# A nanobody against the helical face of a DUF2203 protein

The surface this nanobody covers is mostly helix, with charged and hydrophobic side chains intermixed and a short stretch of strand and loop alongside. It belongs to a DUF2203 domain-containing protein from Actinomycetota. All structures and binding outcomes here are computed, and none has been checked by experiment.

Target sequence: MGRIFTVEEARALMPALLERADEFVSLRGDLAELVRDLREHGVSESGGLPEAKAFEARLDEILGWFEAHGIEIKGVAPLLVDFPSVLDGVSVRLCWLEGDRDLAWYHREDLGFAGRRPLRRA

Starting nanobody: QVQLVESGGGLVQAGGSLRLSCAASGSIRIGNIMGWYRQAPGKQRELVAAIFIGDEIIYADSVKGRFTLSRDNAKNTVYLQMNSLKPEDTAVYYCNVLSRQDYWGQGTQVTVSS

Co-folded model of the target and the binder:
């Protein structure tokens, strides 16, 4: 069902992840502006509802990339994703939060974000 | 595949209120667009309200100020609070989720009498 990553496997995906995250953040911002304008004014220079749905579809495709690689999506505003992993026999999540430059954090599966700790060997 | 279960429809007098709910299950993720459309007899299905990633909401002009859409992400559920109902609001209301494709509920009847 779910993929299990070593730290090395997860880090190897980081360039591709960062590229997709950058695109996601850019499109999410464009969509937010379009939708706000439609809500407030009924119109937008960037288009209407069909264009907003097209933005949503592209965002969904990007999220699909994470899932296809076994990466769990935990939030989308901000973007928060987890790589399932095992460290020293313990089930953990290697965490990436929007704005992180690399994969530098983990938490136990049973603790969530409150249990975040730095990965060693940075 | 996504399953949608609508509830909350019914018969109400003009000026009254109803609250619709739609619970989504299956292959959905947080951030999928969710909303409500409606179709009156002999008319095309039209958007009522939709909530997007980041929780921005679009309403049809005909319902602005009277209807309120909200979402509970933990339950994958959207709610449509319908106030100041008019006979023109009479329709079958359909829940919609956009994932890889549009998914539709079976619909719930709302009837507003004079």
């Amino acid at each position: 069902m779910g993929r299990i990553f070593t730290v090395e496997e997860a880090r190897a995906l980081m360039p591709a992840l960062l590229e997709r995250a950058d695109e996601f953040v850019s499109l999410r911002g464009d969509l937010a502006e379009l939708v706000r304008d439609l809500r407030e004014h009924g119109v937008s220079e960037s288009g209407g509802l069909p264009e907003a749905k097209a933005f949503e579809a592209r965002l969904d495709e990007i999220l699909g990339w994470f899932e296809a690689h076994g990466i769990e999506i935990k939030g989308v505003a901000p973007l928060l994703v987890d790589f399932p992993s095992v460290l020293d026999g313990v089930s953990v999540r290697l965490c990436w939060l929007e704005g992180d430059r690399d994969l530098a954090w983990y938490h136990r599966e049973d603790l969530g974000f409150a249990g975040r700790r730095p990965l060693r060997r940075a | 595949q996504v399953q949608l279960v609508e509830s909350g429809g019914g018969l109400v007098q003009a000026g009254g209120s109803l609250r619709l709910s739609c619970a989504a299950s299956g292959s959905i993720r947080i951030g999928n667009i969710m909303g409500w459309y409606r179709q009156a007899p002999g008319k095309q299905r039209e958007l009522v309200a939709a909530i997007f990633i980041g929780d921005e909401i679009i309403y049809a002009d005909s319902v602005k100020g009277r209807f309120t859409l909200s979402r509970d992400n933990a339950k994958n559920t959207v709610y449509l609070q319908m106030n100041s109902l008019k006979p023109e609001d009479t329709a079958v209301y359909y829940c919609n989720v956009l994932s890889r494709q549009d998914y539709w509920g079976q619909g719930t009847q709302v009837t507003v009498s004079s």

Numbering is sequential along each chain and follows no antibody scheme. Each variant is made from the parent sequence, meaning the best design so far.

## 1. I33P+I53F

Predicted affinity after I33P+I53F stands above that of the starting design. In CDR1, Pro33 rests against target Glu56, as the isoleucine does. In CDR2, Phe53 reaches target Leu63 but gives up target Phe24 and a backbone hydrogen bond to target Glu56. This variant alone cannot divide the credit, and both swaps carry forward.

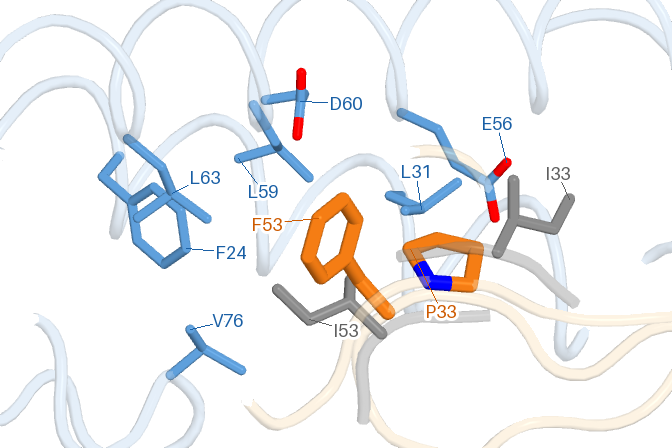
I53F and I33P, with old side chains in gray, new ones in orange, and target residues including Phe24, Glu56 and Leu63 in blue. The close-ups each come from a single predicted structure, whose polar contacts are dashed; the text goes by what most predictions agree on, which may be fewer bonds.

## 2. F53I

For F53I, the affinity prediction goes sharply up. The restored Ile53 regains target Phe24 and its backbone hydrogen bond to target Glu56. In CDR3, Ser99 settles against target Glu56 and Asp60, and Arg100 forms a salt bridge with that aspartate. This new parent sequence differs from the start only by I33P, so the proline helps on its own and the phenylalanine is a cost.

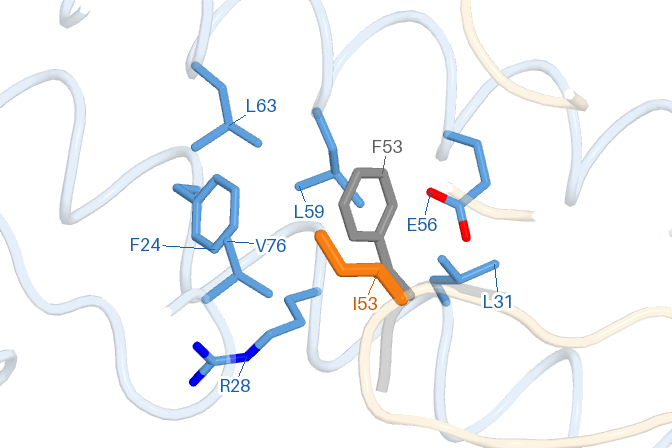
F53I among target Phe24, Glu56, Leu59 and Val76.

## 3. S99M

The model suggests that S99M leaves affinity for the target far lower than before. Binder Ser99 fits against target Glu56 and Asp60, whereas methionine only grazes target Ala57 and Asp60. The salt bridge from binder Arg100 also goes. A long, greasy side chain probably sits poorly on this acidic patch, and the serine stays.

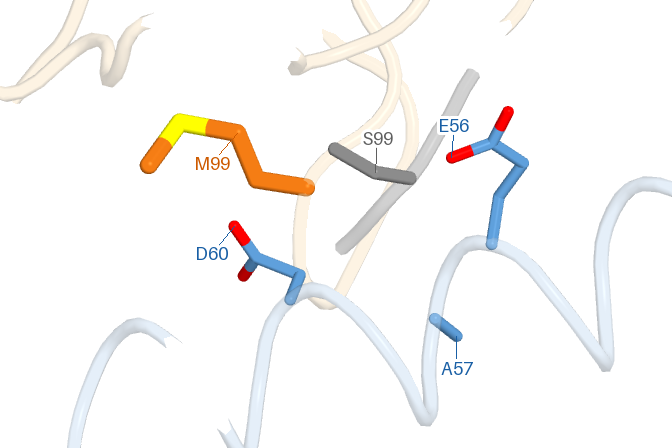
S99M beside target Glu56, Ala57 and Asp60.

## 4. G54R+R100L

Computed affinity after G54R+R100L falls far below that of the parent sequence. The nanobody cannot be placed reliably, so there are no new contacts to read. Leucine cannot replace binder Arg100's salt bridge to target Asp60, and arginine may be too large where binder Gly54 skims target Ala77. Either could be responsible, and neither is kept.

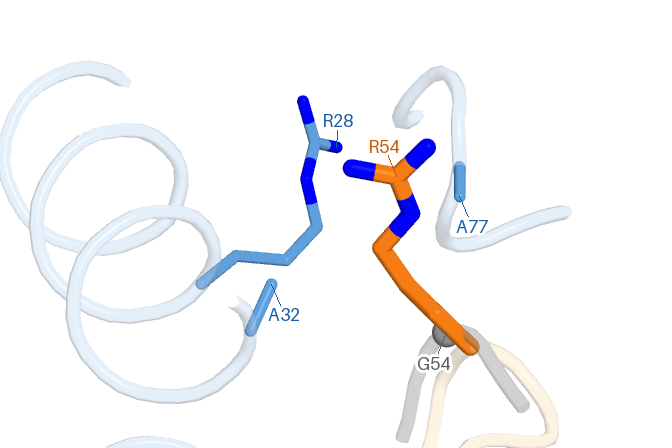
G54R with target Arg28, Ala32 and Ala77.

## 5. F52W

With F52W, predicted affinity is sharply down. Binder Phe52 lies on target Val35, Ala52 and Glu56. Tryptophan keeps these and adds target Leu49 and Lys53, so the contacts alone do not explain the drop. The parent sequence retains phenylalanine.

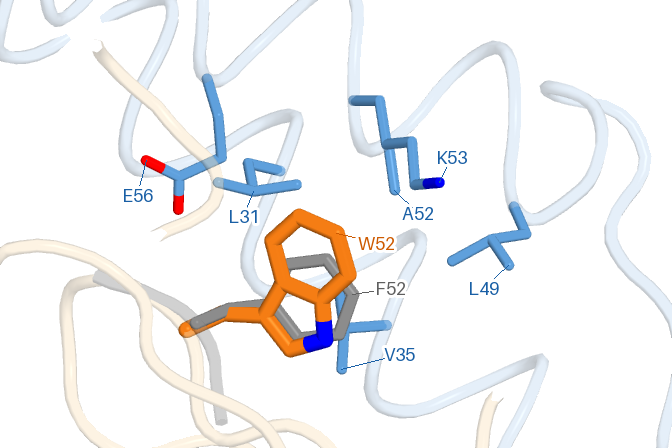
F52W against target Val35, Leu49, Ala52, Lys53 and Glu56.

## 6. E56R+R100P

According to the model, E56R+R100P leaves affinity much lower than before. No dependable binding geometry emerges. In the parent sequence, the binder's own Glu56 pairs with target Arg36 and Arg39, so an arginine there would face like charges. Proline also removes the binder charge that meets target Asp60. Both are plausible causes, and both are dropped.

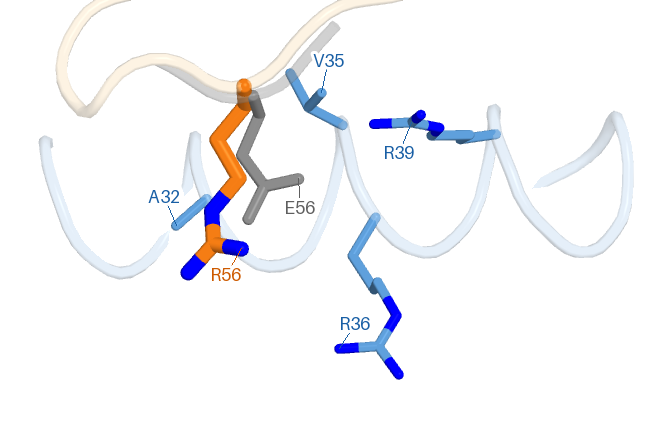
Binder E56R near target Val35, Arg36 and Arg39.

## 7. F52L+G54A

Expected affinity after F52L+G54A lies far beneath that of the parent sequence. Again the complex is too uncertain to read. Leucine may cover target Val35 and Ala52 less well than the aromatic ring, or the added methyl at binder position 54 may disturb CDR2 near target Ala77. Neither swap carries forward.

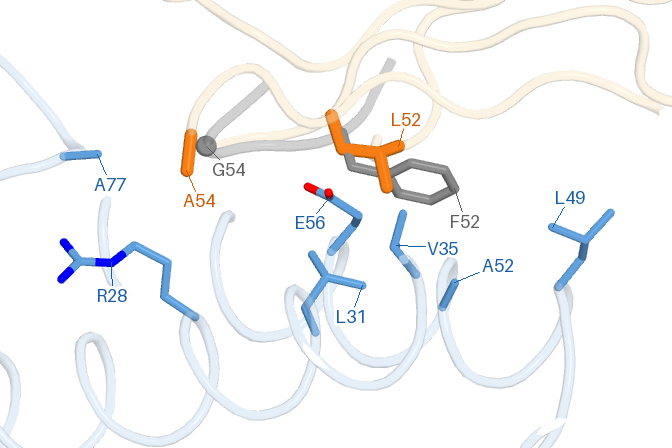
F52L and G54A with target Val35, Ala52, Glu56 and Ala77.

## 8. S99G

The prediction for S99G is affinity steeply down. Without a side chain, binder residue 99 loses its hold on target Glu56 and Asp60, and CDR3 may become looser. Since methionine also fares badly, the site seems to suit a small polar group. Serine remains.

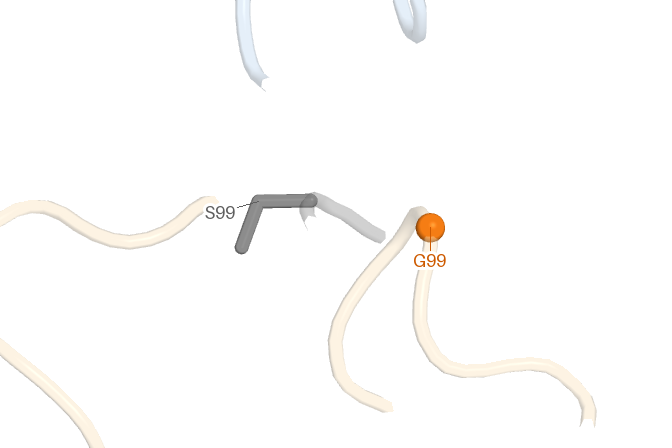
S99G, with the old binder laid onto the new pose and no target residue near enough to draw.

## 9. I57F+Q101G

The model suggests that I57F+Q101G leaves affinity higher than before. Binder Ile57 only brushes target Val35 and Arg39, while Phe57 lies against that arginine and hydrogen-bonds to it through its backbone. Aromatic rings often pair well with arginine. Binder residue 101 makes no lasting target contact in either form, which makes Phe57 the likelier contributor, although it is not tested alone. Both swaps enter the parent sequence.

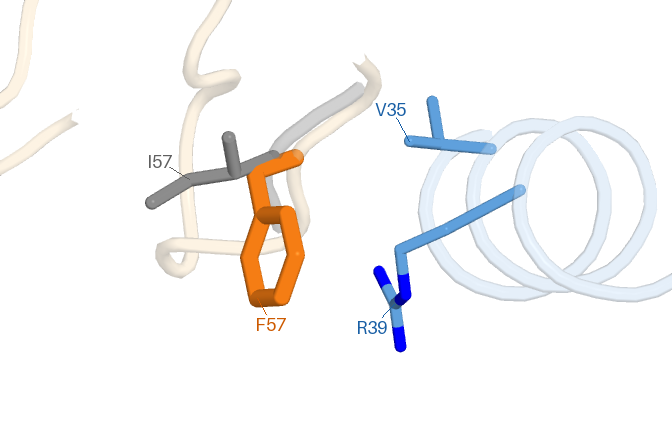
I57F beside target Val35 and Arg39.

## 10. I53F+F57Q

Modelled affinity after I53F+F57Q stands far below that of the parent sequence. The nanobody finds no convincing placement. Phenylalanine at binder position 53 is already suspect from variant 2, and glutamine removes the ring lying on target Arg39. Their shares cannot be separated, and both are discarded.

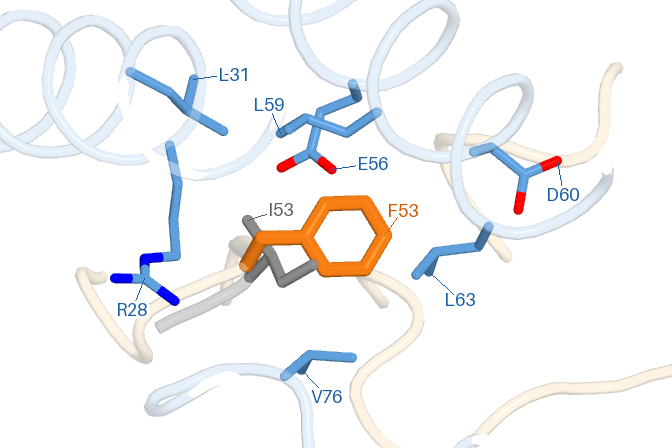
I53F with target Glu56, Leu59, Leu63 and Val76.

## 11. I53V+L98I

For I53V+L98I, computed affinity is heavily down. Binder Val53 keeps the backbone hydrogen bond to target Glu56 but trades target Phe24 for Arg28 and Leu59. Binder Ile98 presses on target Lys53, which the leucine hardly reaches, and framework Tyr37 loses its hydrogen bond to that lysine. Either swap might account for the loss, and the parent sequence is unchanged.

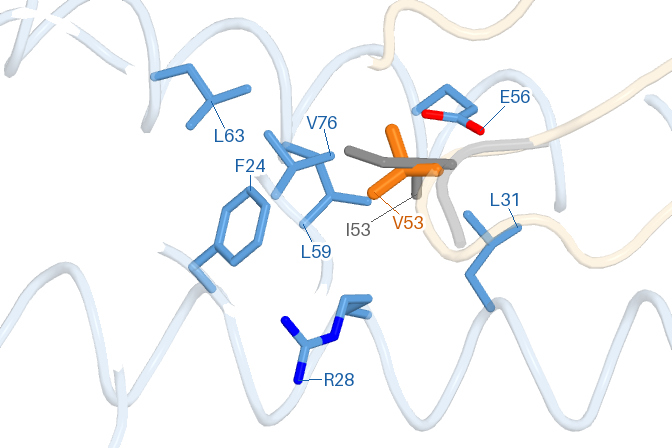
I53V among target Phe24, Arg28, Glu56, Leu59 and Val76.

## 12. E56L+S99D

In the model, E56L+S99D leaves affinity far weaker than before. Binder Leu56 touches target Leu31, Ala32 and Val35 but forfeits the salt bridges to target Arg36 and Arg39. Binder Asp99 brings a negative charge close to target Asp60. Both swaps appear to work against the target's charge pattern, and neither is retained.

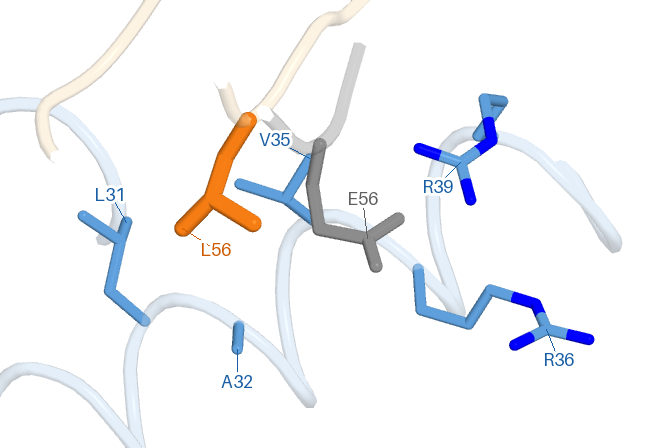
Binder E56L with target Leu31, Ala32, Val35, Arg36 and Arg39.

## 13. F52M+S99H

Predicted affinity after F52M+S99H sits far under that of the parent sequence. Binder Met52 keeps target Leu31, Ala52 and Glu56 but loses Val35. Binder His99 merely skims target Asp60 and Glu67, giving up serine's close fit. This echoes the earlier losses at both positions without showing which matters more, and the pair is set aside.

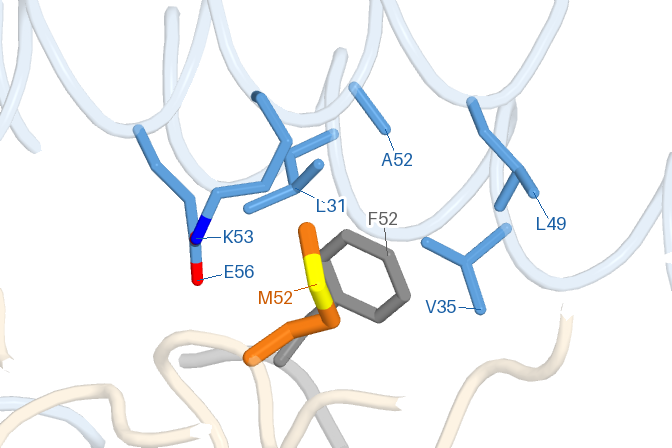
F52M against target Leu31, Val35, Ala52 and Glu56.

## 14. R29H

R29H sends the affinity prediction sharply down. In CDR1, Arg29 forms salt bridges with target Asp60 and Glu67. Histidine hydrogen-bonds to the same acids and even adds packing against target Ile73, but it is shorter and mostly neutral. The positive charge is probably what this patch rewards, and arginine stays.

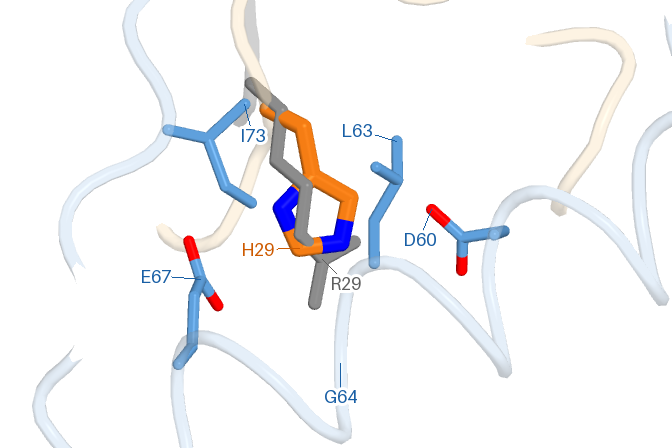
R29H near target Asp60, Leu63, Glu67 and Ile73.

## 15. I53F

The model indicates that I53F leaves affinity much lower than before. The ring gains target Leu31, Leu59 and Leu63 and loses Phe24. This time the backbone hydrogen bond to target Glu56 survives, so its loss cannot be the general reason phenylalanine fares poorly. More likely the site suits the shape of isoleucine, which is kept.

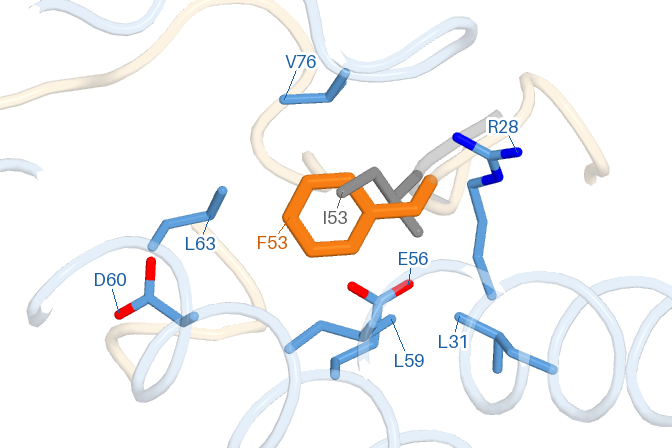
I53F among target Leu31, Glu56, Leu59, Leu63 and Val76.

## 16. P33G

Computed affinity after P33G stands above that of the parent sequence. Binder Pro33 simply rests on target Glu56, whereas Gly33 makes a backbone hydrogen bond to it, plausibly through the amide hydrogen that proline lacks. The starting isoleucine has that hydrogen but no such bond, so glycine's small size may matter too. Binder Asn32 gains a hydrogen bond to target Asp60, and binder Leu98 meets target Glu56. Binder Ile53 exchanges target Phe24 for Leu59, suggesting that Phe24 is dispensable. Glycine carries forward.

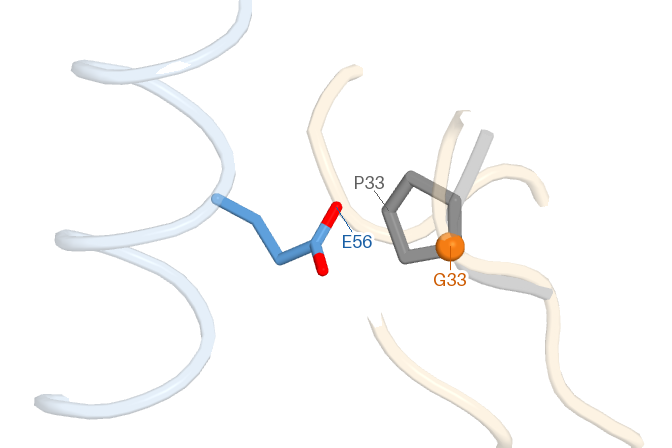
P33G beside target Glu56.

## 17. I30V

For I30V, predicted affinity is essentially flat. Either side chain at binder position 30 lies against target Ile73, so isoleucine's extra carbon seems to add little. The parent sequence stays as it is.

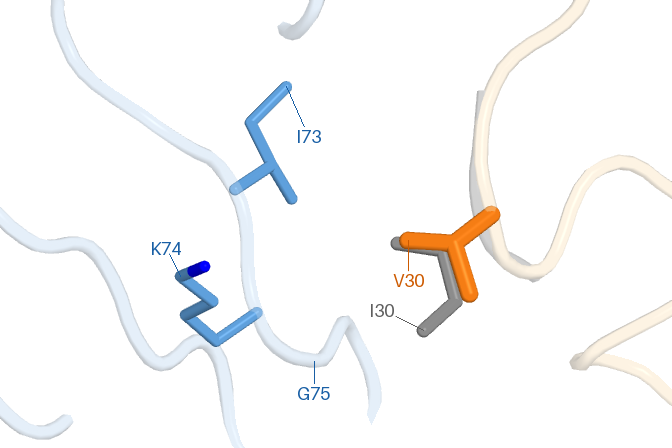
I30V with target Ile73, Lys74 and Gly75.

## The final design

The best design is variant 16, which carries I33G+I57F+Q101G relative to the start. Its interface is modelled with confidence, and its predicted binding is far better than the starting nanobody's.

Final sequence: QVQLVESGGGLVQAGGSLRLSCAASGSIRIGNGMGWYRQAPGKQRELVAAIFIGDEFIYADSVKGRFTLSRDNAKNTVYLQMNSLKPEDTAVYYCNVLSRGDYWGQGTQVTVSS

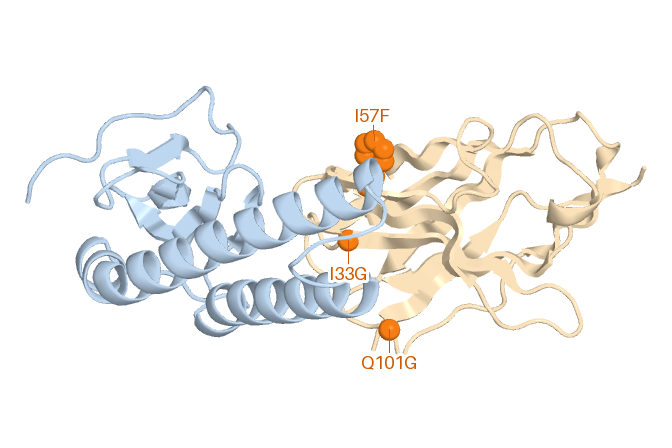
The whole final complex, with the target in pale blue, the binder in pale orange and side chains that differ from the start as orange spheres.

## What this target wants from a binder

The predictions favor matching the target's charges. Its acidic Asp60 and Glu67 take binder Arg29, with binder Arg100 and Asn32 also engaging the aspartate. Its basic Arg36 and Arg39 take binder Glu56, with binder Phe57 alongside. The evidence is most direct for binder Arg29, since positions 56, 57 and 100 change only in paired swaps.

Around target Glu56, the predictions favor a close fit: phenylalanine at binder position 52, isoleucine at 53, glycine at 33 and serine at 99, with the backbones of 33 and 53 hydrogen-bonding to that glutamate. Binder position 30 accepts isoleucine or valine.

The changes to avoid are removing or reversing the paired charges, resizing binder residues 52 or 53, and making residue 99 bulky, acidic or glycine. Extra contact is no guide by itself, since binder Trp52, Phe53 and His29 each touch more of the target and are each predicted to bind far less well.